# Reading a nanobody interface, one substitution at a time

The target is a periplasmic protein from Campylobacter concisus, possibly a single domain of it. The site spans strands carrying D83, M85, V92 and Y113 to K115, a helical turn at P32, and nearby loops.

Target sequence: MNKIRFLVMLLFIVCSTYAKDINLTGFYKNEPCNISIEITKNTNKAKYFYKIVDNNQTKSQGYISSIKSNGEGEFYIKFKKIDGMYENGSIVIQNYGNSMNEYNHFEDCDSKYLKFDK

Starting nanobody: QVQLVETGGGSVQAGDSLTLSCAASERPFLLVEVGWYRQVPGKEREPVAALIIINGKTNYADSVEGRFTISRDNAKNTMYLRMSSLKPEDTAVYYCAAILLIGSNPPKYYWGQGTQVTVSS

Predicted starting complex, target first:
Amino acid sequence: MNKIRFLVMLLFIVCSTYAKDINLTGFYKNEPCNISIEITKNTNKAKYFYKIVDNNQTKSQGYISSIKSNGEGEFYIKFKKIDGMYENGSIVIQNYGNSMNEYNHFEDCDSKYLKFDK
Amino acid sequence: QVQLVETGGGSVQAGDSLTLSCAASERPFLLVEVGWYRQVPGKEREPVAALIIINGKTNYADSVEGRFTISRDNAKNTMYLRMSSLKPEDTAVYYCAAILLIGSNPPKYYWGQGTQVTVSS
Repeated sequence: MNKIRFLVMLLFIVCSTYAKDINLTGFYKNEPCNISIEITKNTNKAKYFYKIVDNNQTKSQGYISSIKSNGEGEFYIKFKKIDGMYENGSIVIQNYGNSMNEYNHFEDCDSKYLKFDK
Repeated sequence: QVQLVETGGGSVQAGDSLTLSCAASERPFLLVEVGWYRQVPGKEREPVAALIIINGKTNYADSVEGRFTISRDNAKNTMYLRMSSLKPEDTAVYYCAAILLIGSNPPKYYWGQGTQVTVSS
């Protein structure tokens, strides 16, 4: 007999002192689709610059226009028209939508969500 | 392995409200989407609502938009579907789903076992 267990999560209030600075700089790669994101920081402008390359062709580049904390270590990032999320050293992009909201960013890539690692 | 458990189903009258809960056994690693699906016997499982983690936006099926609200409580590893103005055609087994990325592999879906919602006219 398989029982489904309810896990009663202990709610503990932690006053997180880390409104910490994240460092987005680096080279992030999705190997299966051969897509990369390079992020550098322009010290003169105190802004991040990104470059997304799709199979050796620049797909998008520019200054990151928005970085917003989602709480709990998740950060929304906008690469112009492409939404991403930074979490735990990785960047994730939704490549295409669903039947309730259709779109497609990297048409030669079959994965719905793309994880980019350093 | 993440396990999802739905609760809150039951029998109600048309026009009533009902809130479904979906509790996760642990915080999933790279969680990218959560959602609710429903299935009527003899039909395919269909999407009802989705919360896109990477941008915080929600999507709804046309048949439920304006009546259903998906939400998530990260601290409790629980997501919800608040259903109002219920109709007999909302009668179905409701499943919660979570989509995780594990490495570079295609996204993996995790499903609950389902909870029955029955709406009488």

Both chains are numbered sequentially, without an antibody scheme. Every structure and effect here comes from a predictive model, with no binding measured. Each variant is compared with the parent sequence, the best design so far.

## The CDR2 loop and the end of CDR3

Binder G56, in CDR2, only grazes target Y76. What does G56→A do?

Result: Computed binding is essentially unchanged, and the parent stays. Alanine finds no lasting contact, perhaps because a methyl group is too short.

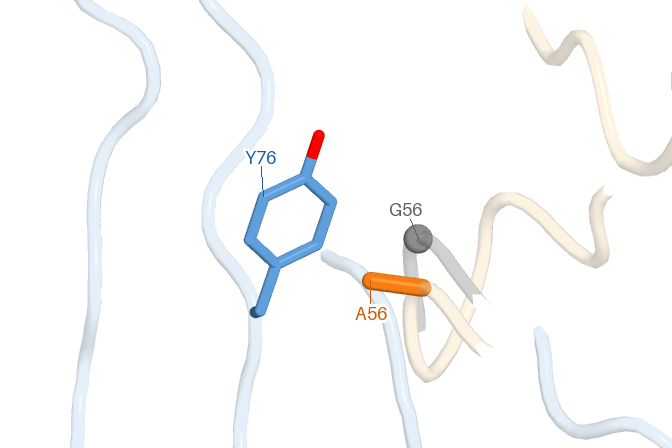
G56→A beside target Y76, with the old side chain gray, the new one orange and the target blue. The close-ups each come from a single predicted structure, whose polar contacts are dashed; only those that persist from model to model count as bonds in the text.

Binder Y109, in CDR3, similarly brushes target K112. What happens with G56→D/Y109→D?

Result: The pair is predicted to weaken binding greatly and is dropped. The model cannot place the nanobody reliably, so neither aspartate can be singled out.

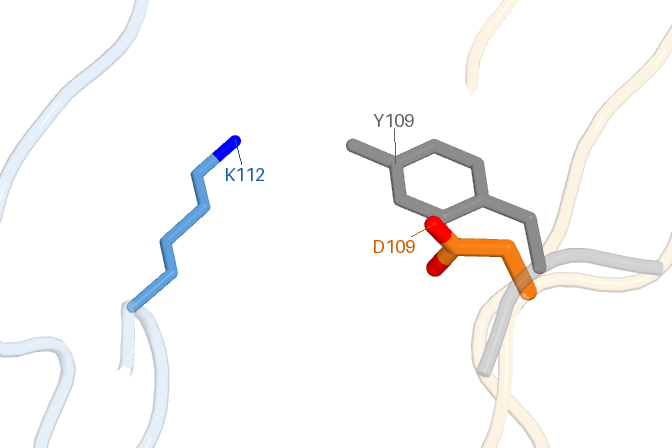
Y109→D near target K112, with the variant overlaid on the parent's pose.

How does G56→I change the glancing contact with target Y76?

Result: The modelled interaction gets stronger, and this becomes the parent. Isoleucine rests against Y76, plausibly covering aromatic surface that alanine cannot reach.

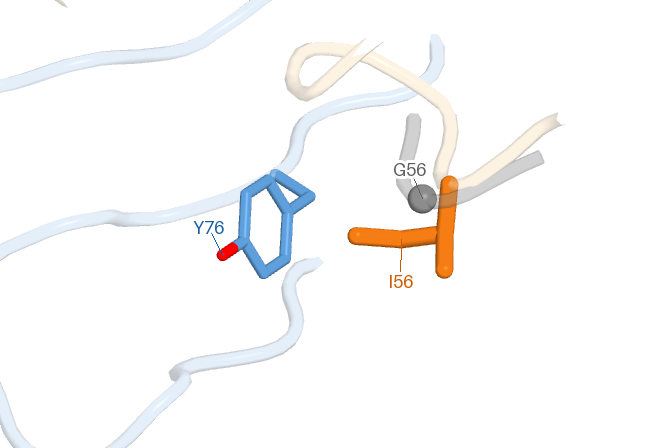
G56→I beside target Y76.

## CDR3 along the target strand

Binder P106 has no persistent contact with the target. Does P106→L matter?

Result: It is expected to enhance affinity and is carried forward. Leucine makes no lasting contact either, but binder S104 now lies against target P32 and forms backbone hydrogen bonds with target N30 and K115. Removing proline's constraint may let the loop settle.

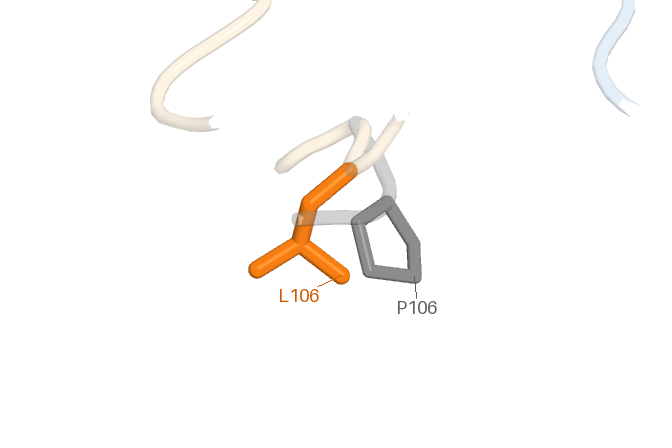
P106→L, with no target residue close enough to draw.

Binder L101 nestles among target V92, Y113, L114 and K115. What follows from L101→N?

Result: Computed binding goes down, so leucine stays. Asparagine retains only Y113, and its polar amide probably suits this largely nonpolar patch poorly.

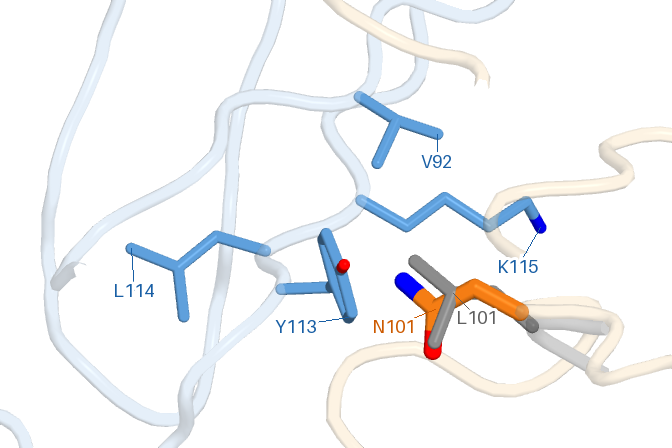
L101→N among target V92, Y113, L114 and K115.

## CDR2 and CDR3 around the target's tyrosines

Binder I56 leans on target Y76. What does the reversal I56→G do?

Result: The modelled interaction holds steady, and the parent stands. The Y76 contact disappears and binder N74 leaves target E72, while binder I52 meets target Q94. With L106 present, the isoleucine seems dispensable.

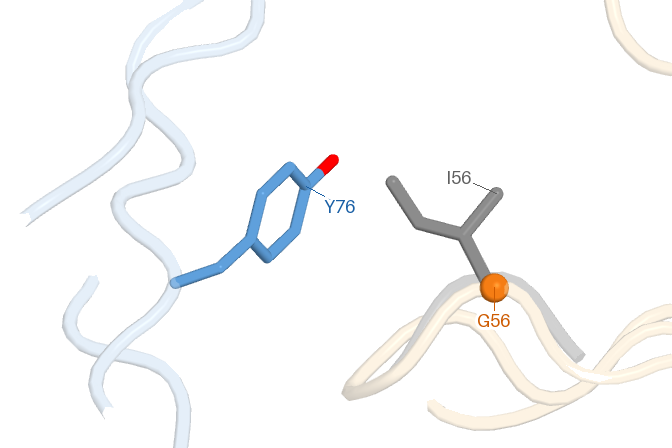
I56→G beside target Y76.

In this parent, binder P107 has no stable target contact. What about I56→G/P107→I?

Result: This pair is predicted to strengthen binding, and both substitutions are kept. I107 lies against target K112 and Y113, G56 merely skims Y76, and contacts shift elsewhere. Since I56→G alone is neutral, the gain probably comes from I107, whose branched side chain can cover the tyrosine ring.

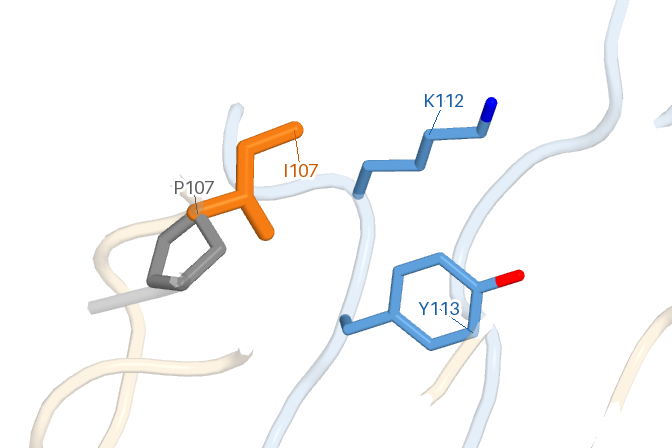
P107→I beside target K112 and Y113.

## The CDR3 tip and CDR1

Binder V32, in CDR1, touches target Y113, while binder S104 sits on target P32 and bonds through its backbone to N30 and K115. How does V32→I/S104→Q fare?

Result: It is expected to reduce affinity and is set aside. I32 keeps Y113, and Q104 adds hydrogen bonds to target D117 and the backbone of K29, E31 and K115, while binder I107 loses target K112. The added bonds do not explain the decline, and neither substitution is isolated.

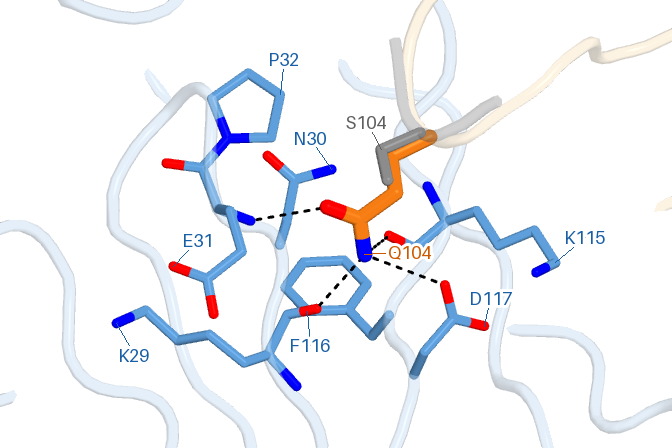
S104→Q among target K29, N30, E31, P32, K115 and D117.

Starting from the same serine against target N30, P32 and K115, what does S104→R do?

Result: Predicted affinity stays about level, and the parent is retained. Arginine forms a salt bridge with target D117 but loses the N30 bond, so the two may offset each other.

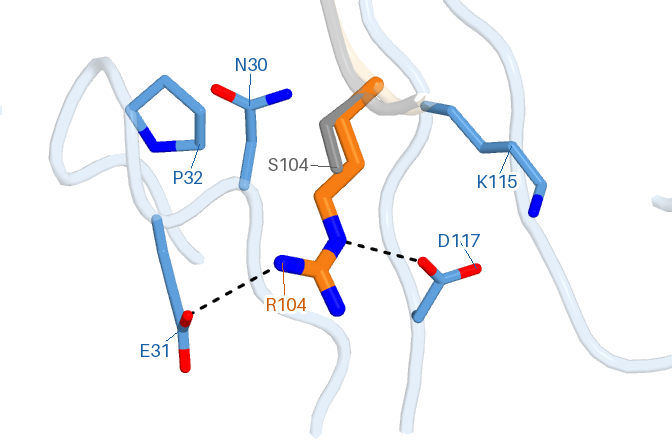
S104→R near target N30, P32, K115 and D117.

Next to that serine, binder G103 just brushes target K115. What happens with G103→R/S104→D?

Result: The modelled interaction gets weaker, and both are discarded. R103 finds no steady partner, while D104 loses N30 and sits near the like charge of target D117. Repulsion is plausible, but so is a cost from replacing the flexible glycine.

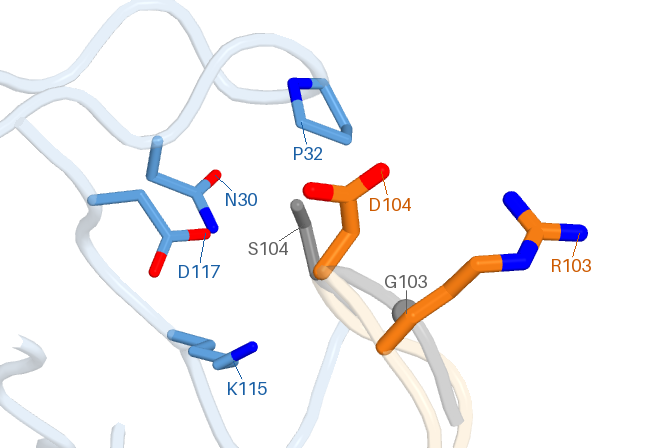
G103→R/S104→D near target N30, P32, K115 and D117.

Binder I107 touches target K112 and Y113, and S104 still holds N30, P32 and K115. What does S104→R/I107→V bring?

Result: No clear change in binding is predicted, so the parent stays. R104 keeps serine's contacts and forms salt bridges with target E31 and D117, while the shorter valine holds only Y113. Gains and losses may cancel.

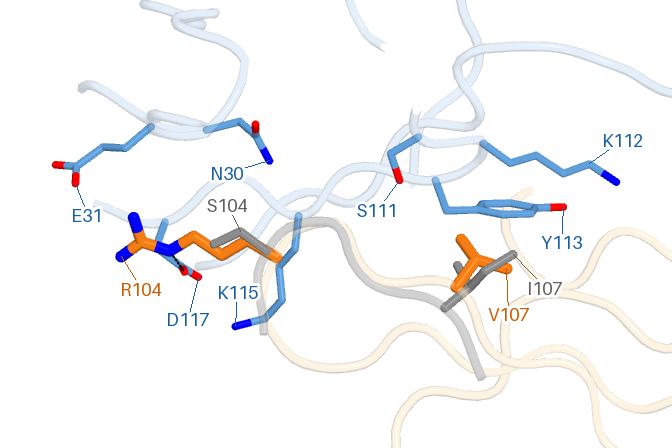
S104→R/I107→V near target E31, K112, Y113 and D117.

Binder L30, in CDR1, rests on target K115, which also bonds to the S104 backbone. How does L30→G/S104→R compare?

Result: Computed binding goes up, making this the parent. G30 has no lasting contact, and R104 keeps serine's contacts while pairing with target D117. Binder R27 gains a salt bridge to target E72 and binder L101 reaches target L114, though binder I107 loses target K112. Because S104→R alone is neutral, glycine probably contributes, alone or with arginine, perhaps by letting CDR1 reposition.

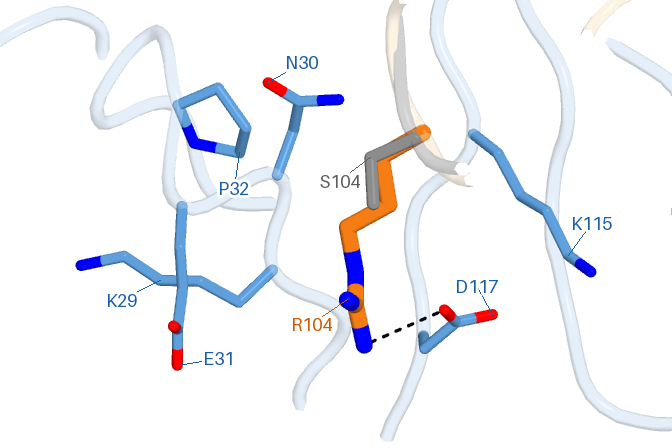
S104→R near target N30, P32, K115 and D117.

Binder R104 now engages target N30, P32, K115 and D117, and binder N105 touches P32 and hydrogen-bonds to N30 and S111. What comes of R104→P/N105→P?

Result: The prolines are predicted to weaken binding sharply and are rejected. P104 touches only K115, P105 scarcely meets P32 and S111, and binder I54 loses target D83 and Q94. Proline has no backbone NH and restricts loop shape, which probably disrupts the hydrogen bonding here.

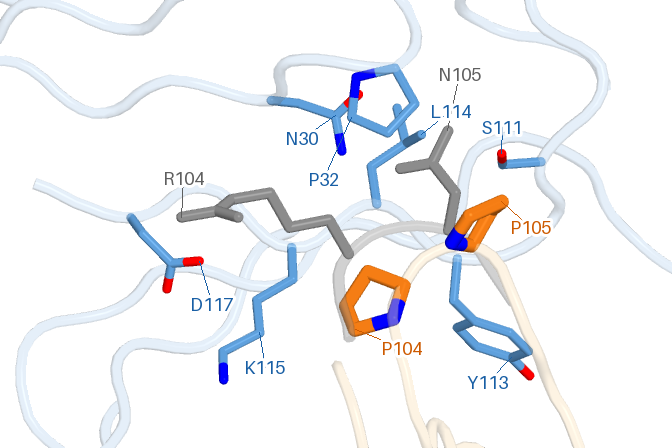
R104→P/N105→P near target N30, P32, S111, K115 and D117.

## The margins of the interface

Binder I52, in CDR2, makes only faint contact with target Q94 and Y113. Is I52→T felt?

Result: It is expected to hurt binding, so isoleucine remains. Threonine's contacts are just as faint, though binder N59 loses target M100. Direct contacts explain little, and isoleucine may instead support the loop's shape.

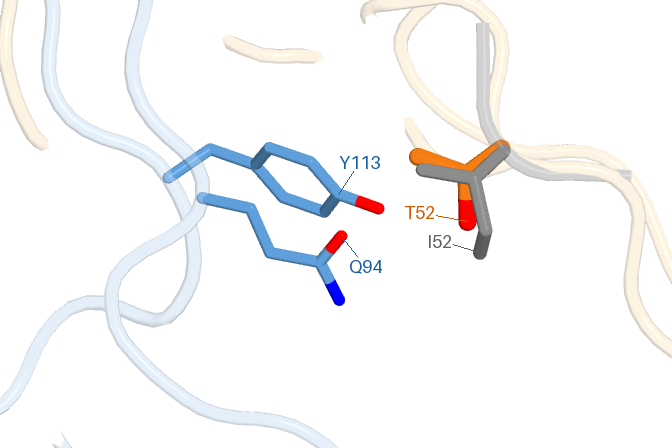
I52→T near target Q94 and Y113.

Binder Y109 still grazes target K112. What does the opposite charge from Y109→E do?

Result: Computed binding hardly moves, and tyrosine stays. Glutamate forms no stable pair with the lysine, and binder R27 loses its salt bridge to target E74. Nearby opposite charges need not find each other.

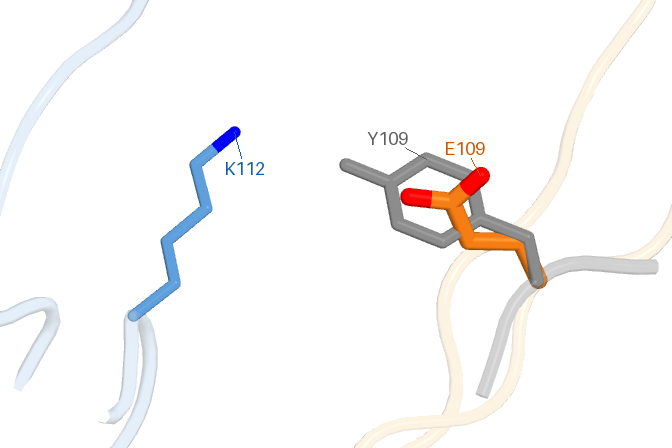
Y109→E near target K112.

Binder N59, in CDR2, touches target M100, while binder N105 contacts target N30, P32 and S111. What about N59→D/N105→V?

Result: Expected affinity is much the same, and the parent stands. D59 keeps M100 and adds a hydrogen bond to target N101. V105 loses N30 but preserves P32 and the backbone bond to S111, so the changes may balance.

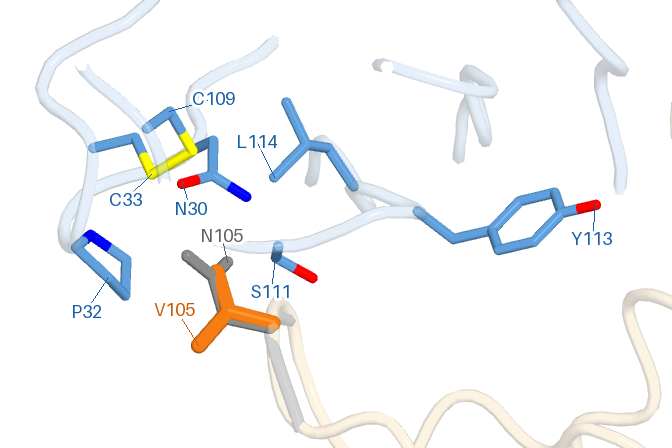
N105→V near target N30, P32 and S111.

## The whole interface

The best design carries L30→G/S104→R/P106→L/P107→I, with position 56 back at glycine. Its modelled interface is confident, and it is predicted to bind far more strongly than the start.

Final nanobody: QVQLVETGGGSVQAGDSLTLSCAASERPFGLVEVGWYRQVPGKEREPVAALIIINGKTNYADSVEGRFTISRDNAKNTMYLRMSSLKPEDTAVYYCAAILLIGRNLIKYYWGQGTQVTVSS

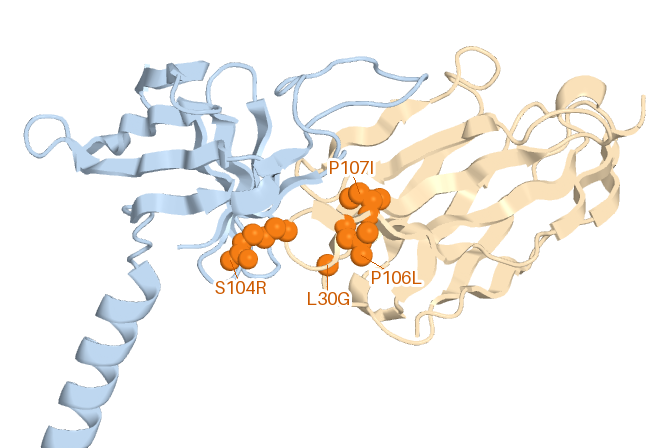
The final complex, with the target pale blue, the binder pale orange and side chains changed from the start as orange spheres.

The predictions favor nonpolar cover around target Y113, supplied by binder V32, I54, L101 and I107. I54 also spans target M85, V92 and Q94, while I52 prefers isoleucine to threonine despite little contact. Polar partners surround this core: binder E33 pairs with target K112, N55 and K57 with D83, and R27 with E72 and E74, although these binder positions go untested.

They also favor a CDR3 backbone free to hydrogen-bond with target N30, S111 and K115. Serine or arginine suits binder position 104, with arginine retained alongside G30. The variants argue against proline across binder positions 104 to 107, a polar amide at 101, and the pairings G56→D/Y109→D, V32→I/S104→Q and G103→R/S104→D. Extra hydrogen bonds or salt bridges alone do not reliably raise predicted affinity.